# A minibinder and its interface with a Mytilus globin

The starting design is a 63-residue minibinder that lays two helices against a largely helical face of its target, a globin domain-containing protein from Mytilus.

Target sequence: MTDGLILMTEDTRIRVKKVWKKFSNKQEDMYELGIAMFEQLFKRKPETKKLFSFDENNPDRWRMVKSHIRLLFDMIGEAVGSLDDQASMTPVLENLGNRHFHYGVKQDFYLVFGECLIHAVEEALGDSFTDKDKDAFMTLYHWVGGCIVKGIAMESYK

Starting design: PSEEEKEKIHKKFNKLSDEYMKRYAKALKEAREKGDHKLAEEVIAVFGSGYYILVQNYLAALQ

Co-folded model of the target and the binder:
């Protein structure tokens, strides 16, 4: 059983690369997207605020979130760049999941964060983000996020 | 900490954070120039873990 491995069609890979290239060429929009994602995450899962040391009384409360947004989008970029060799990247992404377990990240955050991400991408790209593009991007998310969730689960049994 | 002590802590952290992110950016750029996506993802993961610790230390110092 290929636990968490999601194989993509060539059409899906092409769509993901096209969407990511269009989206990632606008760095300012990526930070705005990321902040919107984390605002929704914090609204739906307030307990996640502590993972980012987000204290409403601190004027610098967004600093860790902003650094994580950069790391997150750099990671997505690498996942997109390795779509032709998902199998070799899967152990690396699972190890990232191991690290997230030790930060206190729960498996159920996977679905919530994915919903926040796709909603923000839809808003940023508008009509240029077709239903087929959305399905392709969600397939990418399920691969990367699935590896992370598997890594969290495997680490929790140790 | 006093407001003066907090200001010193902010300045120290900003300098450390800038230096750290420059090291991160250099390491990531080098991995990408080699076309080594596995190394690039490891760079992101390792530097992400280190940056998390840096921020935790900063926030603790403000307590």
């Amino acid at each position: 059983m290929t636990d968490g491995l999601i194989l993509m069609t060539e059409d899906t890979r092409i769509r993901v690369k096209k969407v990511w290239k269009k989206f990632s060429n606008k760095q300012e929009d990526m930070y705005e997207l990321g902040i919107a994602m984390f605002e929704q995450l914090f609204k739906r899962k307030p307990e996640t605020k502590k993972l980012f040391s987000f204290d409403e009384n601190n004027p610098d409360r967004w600093r860790m979130v902003k650094s994580h947004i950069r790391l997150l989008f750099d990671m997505i970029g690498e996942a997109v760049g390795s779509l032709d060799d998902q199998a070799s990247m899967t152990p690396v992404l699972e190890n990232l999941g191991n690290r997230h377990f030790h930060y206190g990240v729960k498996q159920d955050f996977y679905l919530v964060f994915g919903e926040c991400l796709i909603h923000a991408v839809e808003e940023a790209l508008g009509d240029s983000f077709t239903d087929k593009d959305k399905d392709a991007f969600m397939t990418l998310y399920h691969w990367v996020g699935g590896c992370i969730v598997k890594g969290i689960a495997m680490e929790s049994y140790k | 900490p006093s407001e003066e002590e907090k200001e010193k802590i902010h300045k120290k952290f900003n300098k450390l954070s800038d230096e750290y992110m420059k090291r991160y950016a250099k390491a990531l750029k080098e991995a990408r120039e080699k076309g080594d996506h596995k190394l690039a993802e490891e760079v992101i993961a390792v530097f992400g873990s280190g940056y998390y610790i840096l921020v935790q230390n900063y926030l603790a110092a403000l307590q």

Binder helix 1 runs past target R63, R70 and D74. Helix 2 returns from target E78 and M89, past R99 and Y103, to M64. Every structure and binding verdict here comes from computation, not experiment. Each mutant is made from, and compared with, the parent sequence, meaning the best design so far. Swap positions always refer to the binder.

## The region around the binder's turn

Problem: Indicate whether K to V at position 38 raises, lowers or preserves predicted binding. Binder K38, early in helix 2, rests against target M89 and V92.

Solution: It lowers predicted binding, and no reliable bound arrangement emerges. Valine may be too short to replace lysine's long carbon stem, and it is less suited to a helix.

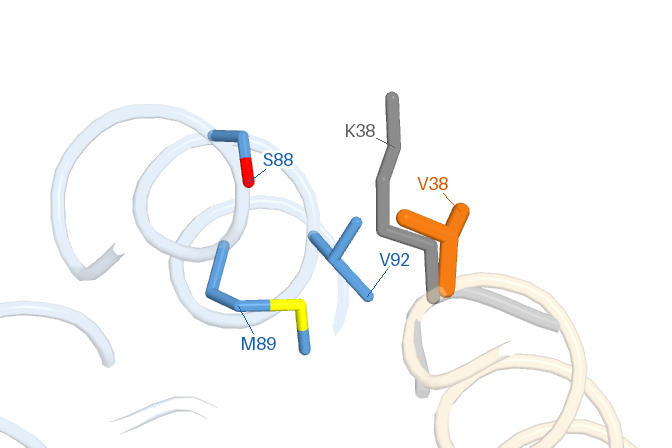
K to V at position 38, overlaid on the parent's pose, with the old side chain gray, the new one orange and target S88, M89 and V92 blue. In every panel, a dashed line is a polar contact in that particular model; the text counts only contacts that most of the models share.

Problem: Do H to N at position 37 and G to S at position 48 make a better or a worse predicted binder? Binder H37 hydrogen-bonds to target E78 and the G81 backbone, while binder G48 grazes target L71 and Y103.

Solution: A worse predicted binder, with uncertain placement. Asparagine may not reach histidine's partners, but neither swap is tested alone.

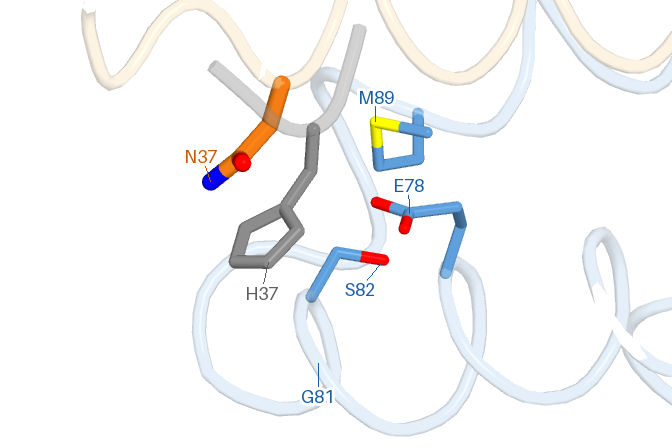
H to N at position 37, overlaid on the parent's pose beside target E78, G81 and S82.

Problem: In the model, do Y to I at position 24 and R to I at position 32 tighten or loosen the complex? Binder Y24 touches target L71 and hydrogen-bonds to target D74; binder R32 forms salt bridges with target D74 and E78.

Solution: They loosen the modelled complex, leaving its geometry in doubt. Isoleucine offers these acids neither charge nor a side-chain hydrogen bond, which plausibly explains the loss.

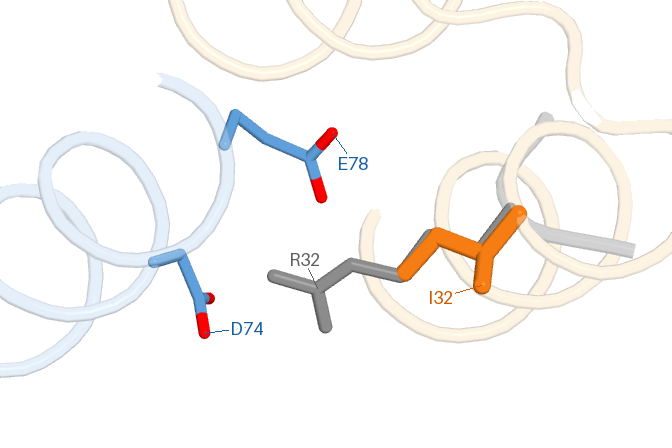
R to I at position 32, overlaid on the parent's pose beside target D74 and E78.

## The target's arginines and their surroundings

Problem: Would V to D at position 46 be a gain or a loss for predicted binding? Binder V46, midway along helix 2, only brushes target R99.

Solution: A large predicted gain. Binder D46 forms a salt bridge with target R99, and the backbone of binder A45 gains a hydrogen bond to the same arginine. The complementary charge probably holds that flexible side chain in place. This mutant becomes the parent sequence.

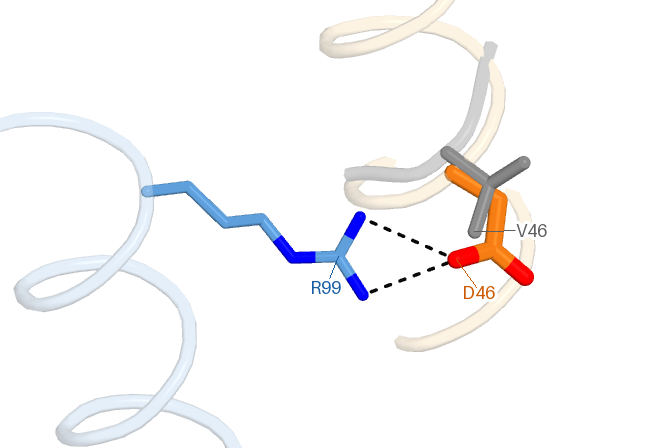
V to D at position 46, with target R99.

Problem: True or false: M to R at position 21 with K to Q at position 38 strengthens predicted binding. Binder M21 lies against target S67 and R70, and binder K38 against target V92.

Solution: False; predicted binding gets much weaker, with no dependable docking. An arginine facing target R70 could be repelled, though the other swap may contribute.

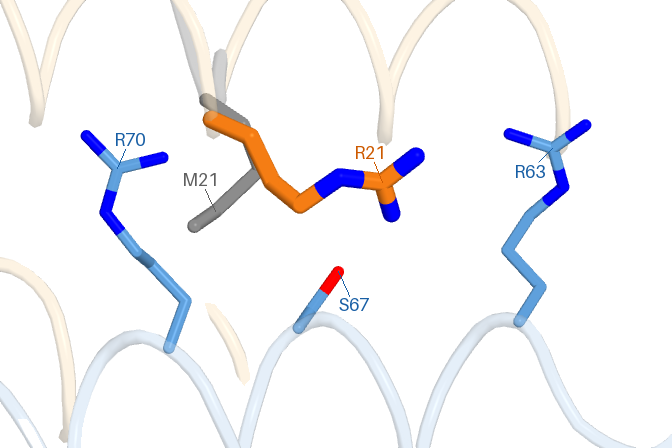
M to R at position 21, overlaid on the parent's pose beside target R63, S67 and R70.

Problem: Indicate whether N to D at position 14 with H to T at position 37 raises, lowers or preserves predicted binding. Binder N14 hydrogen-bonds to target D60 and R63, and binder H37 to target E78 and G81.

Solution: The pair lowers predicted binding sharply, and the new contacts are uncertain. Aspartate may repel target D60, while threonine may fall short of target E78.

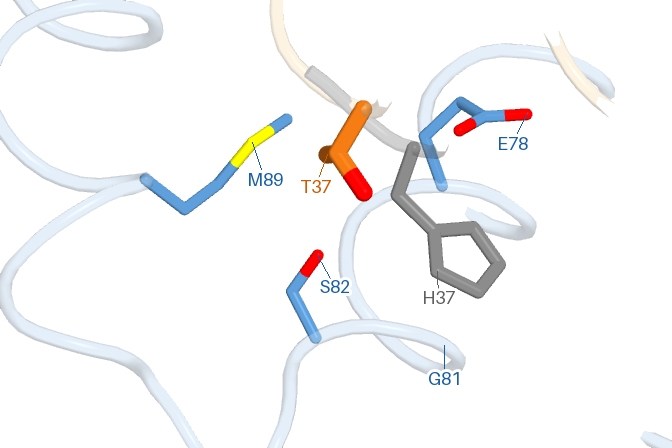
H to T at position 37, with target E78, G81 and S82.

Problem: Does F to M at position 13 make a better or a worse predicted binder? Binder F13, in helix 1, leans on target R63 and M64.

Solution: Neither; the prediction stays comparable. Methionine keeps the contact with target R63. Binder N14 and D18 lose interactions while binder Y24, R32 and H37 add packing, perhaps in compensation. The parent sequence retains F13.

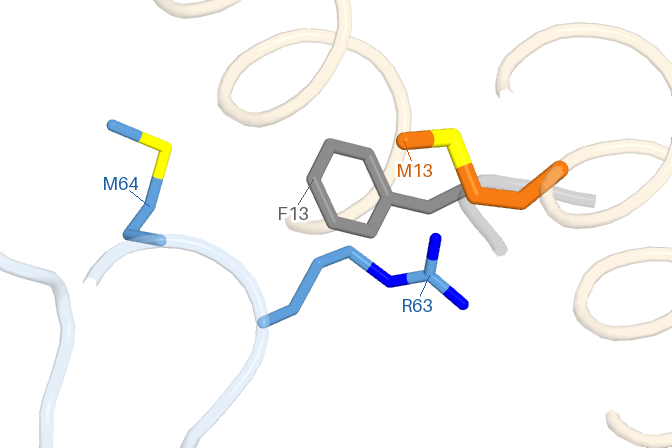
F to M at position 13, with target R63 and M64.

## The middle of the interface

Problem: In the model, do A to R at position 25 and L to Q at position 28 tighten or loosen the complex? Binder A25 skims target R70, and binder L28 sits against target D74.

Solution: They loosen the modelled complex greatly, and no trustworthy fit is found. Positive charge near target R70 and lost leucine packing are both possible causes.

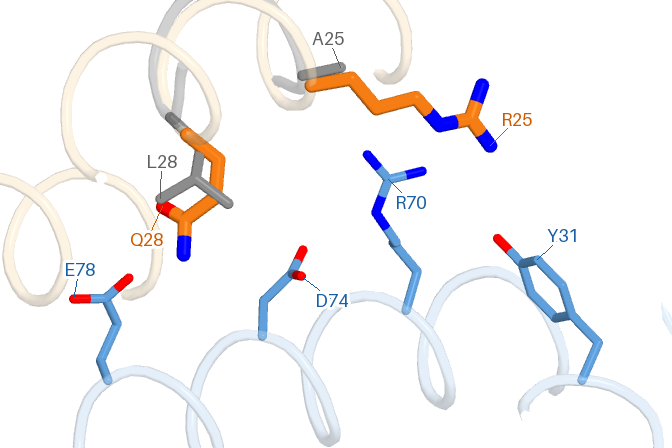
A to R at position 25 and L to Q at position 28, overlaid on the parent's pose beside target R70, D74 and E78.

Problem: Would Y to F at position 24 with A to G at position 45 be a gain or a loss for predicted binding? Binder Y24 touches target L71 and hydrogen-bonds to target D74; the binder A45 backbone bonds to target R99.

Solution: A large predicted loss, without a settled pose. Phenylalanine lacks the bonding hydroxyl and glycine tends to destabilize helices, so either could be responsible.

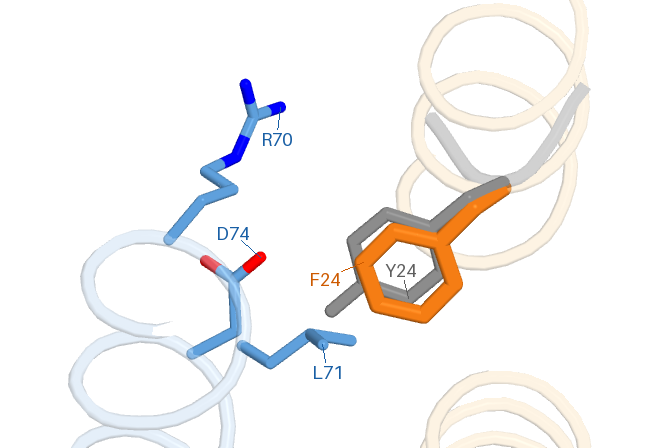
Y to F at position 24, overlaid on the parent's pose beside target R70, L71 and D74.

Problem: True or false: N to D at position 14 with A to I at position 45 strengthens predicted binding. Binder N14 hydrogen-bonds to target D60 and R63, and the binder A45 backbone to target R99.

Solution: False; predicted binding gets far weaker. Binder D14 forms a salt bridge with target R63 but sits near the like charge of target D60. Binder I45 meets target M75 and R99 without the backbone bond, and binder I44 loses target L71. Repulsion, crowding or both may outweigh the new contacts.

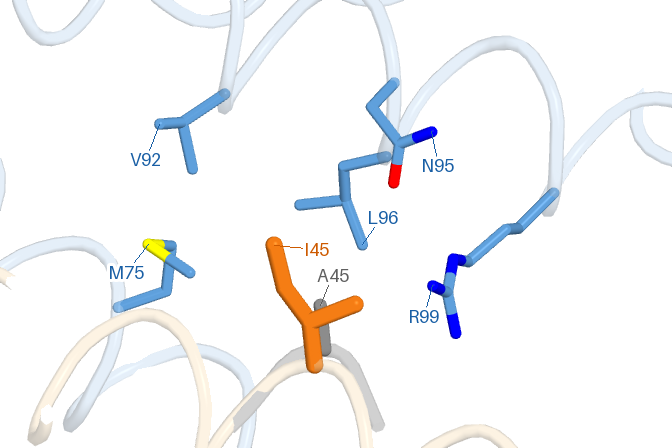
A to I at position 45, with target M75, L96 and R99.

Problem: Indicate whether S to Y at position 49 raises, lowers or preserves predicted binding. Binder S49, in helix 2, hydrogen-bonds to target R99 and Y103.

Solution: It lowers predicted binding greatly. Tyrosine makes only glancing contact with both partners, and the hydrogen bonds disappear. The site seems to need a hydroxyl held close to the helix.

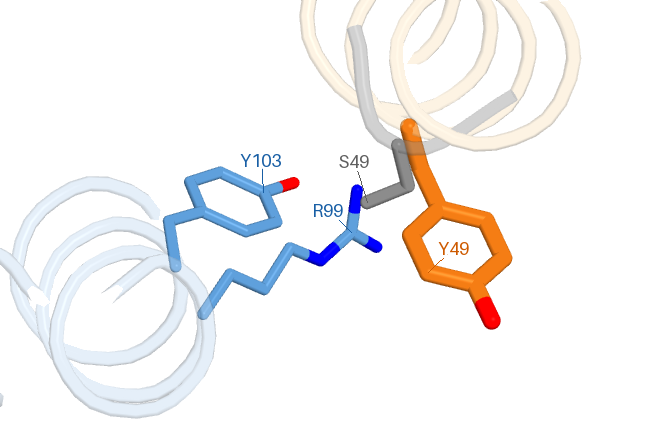
S to Y at position 49, with target R99 and Y103.

Problem: Does M to S at position 21 make a better or a worse predicted binder? Binder M21, in helix 1, covers target S67 and R70.

Solution: A much worse predicted binder. Serine hardly reaches target R70, and binder F13 and N14 also lose contacts. Methionine's long nonpolar side chain probably helps seat this helix.

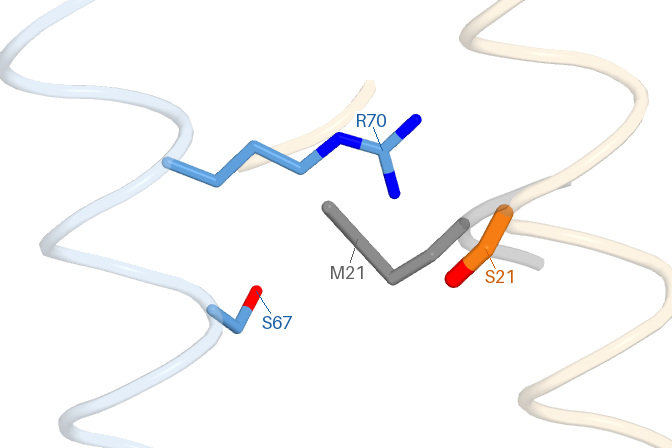
M to S at position 21, with target S67 and R70.

## The stretch from target D60 to S67

Problem: In the model, do N to Q at position 14 and A to G at position 45 tighten or loosen the complex? Binder N14 links target D60 and R63, while the binder A45 backbone bonds to target R99.

Solution: They loosen the modelled complex severely, leaving the pose unresolved. Glutamine's extra length may misplace its amide. Both mutants with glycine at position 45 fare badly, but neither isolates that swap.

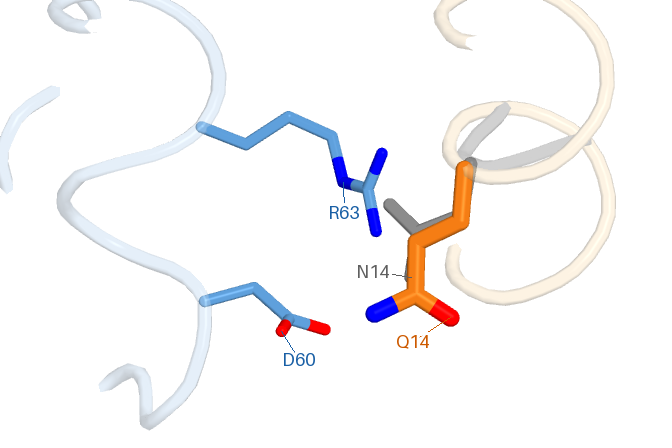
N to Q at position 14, overlaid on the parent's pose beside target D60 and R63.

Problem: Would Y to W at position 51 be a gain or a loss for predicted binding? Binder Y51, in helix 2, presses against target S67 and hydrogen-bonds to it.

Solution: A large predicted loss, with no convincing bound structure. Tryptophan lacks the hydroxyl, and its wider ring system may not fit.

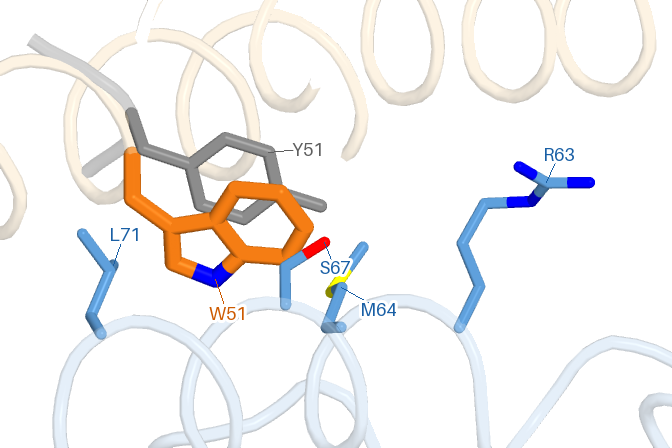
Y to W at position 51, overlaid on the parent's pose beside target M64, S67 and L71.

Problem: True or false: N to W at position 14 with R to K at position 32 strengthens predicted binding. Binder N14 bonds to target D60 and R63; binder R32 pairs with target D74 and E78.

Solution: False; predicted binding gets much weaker, and the binder cannot be placed reliably. Tryptophan may crowd a polar site, and lysine, although still positive, may not span both acids.

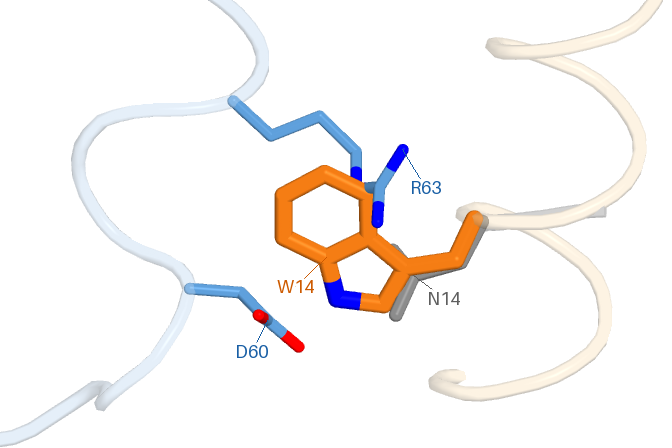
N to W at position 14, overlaid on the parent's pose beside target D60 and R63.

## The two ends of helix 2

Problem: Indicate whether H to R at position 37 with Y to M at position 58 raises, lowers or preserves predicted binding. Binder H37 hydrogen-bonds to target E78 and G81, and binder Y58 rests on target M64.

Solution: The pair raises predicted binding. Binder R37 forms a salt bridge with target E78 and bonds to the backbones of target E78 and G81. Binder M58 scarcely meets the target, while binder H10 gains contacts with target P59 and D60, and binder N14 loses its bond to the latter. The new charge pair is a plausible cause, though it is not isolated. Both swaps enter the parent sequence.

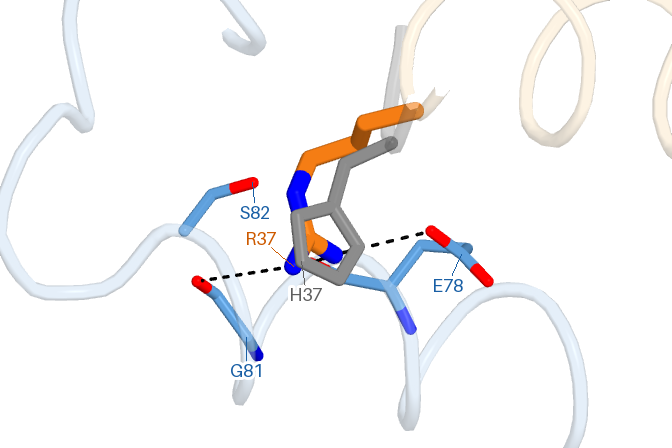
H to R at position 37, with target E78, G81 and S82.

Problem: Do E to L at position 41 and M to Y at position 58 make a better or a worse predicted binder? Binder E41 touches target M89, V92 and the similarly charged E78; binder M58 grazes target D60 and M64.

Solution: A better predicted binder. Binder L41 nestles among target M75, M89, V92 and L93. The restored binder Y58 hydrogen-bonds to target N58 and D60 and lies against target D60 and M64. Relieved repulsion, nonpolar packing and the tyrosine's bonds may all contribute. Both swaps are kept.

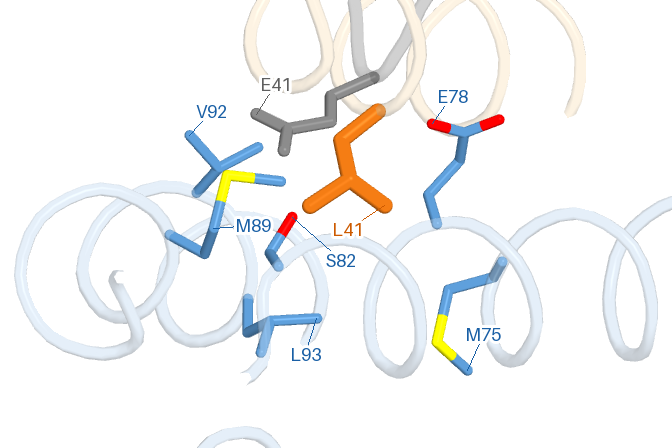
E to L at position 41, with target M75, E78, M89, V92 and L93.

## The whole interface

The best design of the series is this last mutant: PSEEEKEKIHKKFNKLSDEYMKRYAKALKEAREKGDRKLALEVIADFGSGYYILVQNYLAALQ

It differs from the start by H to R at position 37, E to L at position 41 and V to D at position 46. Its predicted binding is far better, and its interface is modelled with confidence.

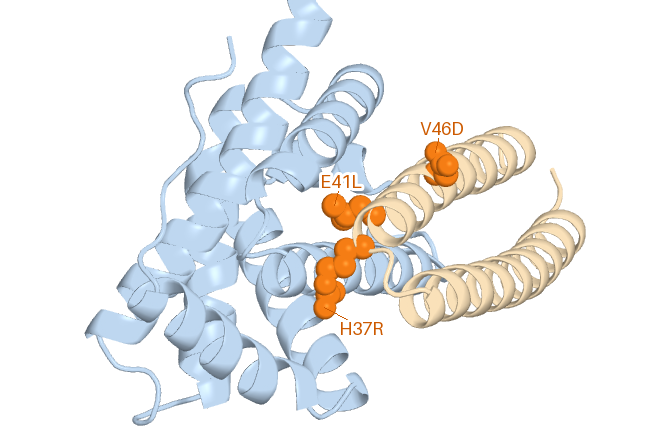
The final complex, with the target pale blue, the binder pale orange and the side chains that differ from the start as orange spheres.

The predictions favor complementary charges around a nonpolar center. An acid at binder position 46, facing target R99, has the clearest support because that swap is tested alone. Arginines at binder positions 32 and 37 suit the acidic patch of target D74 and E78. Nonpolar binder L41 and I44 cover the surface around target M75, and a long nonpolar side chain at binder position 21 appears to seat helix 1.

The predictions also favor closely fitted hydrogen bonds: a small hydroxyl at binder position 49 and tyrosine at 51. Paired swaps give less direct support for keeping binder N14, Y24 and A45. The changes to avoid, on this evidence, are large rings in place of binder S49 or Y51, short replacements for binder M21 or K38 and, more tentatively, glycine at binder position 45 or like charges beside target D60, R70 and E78.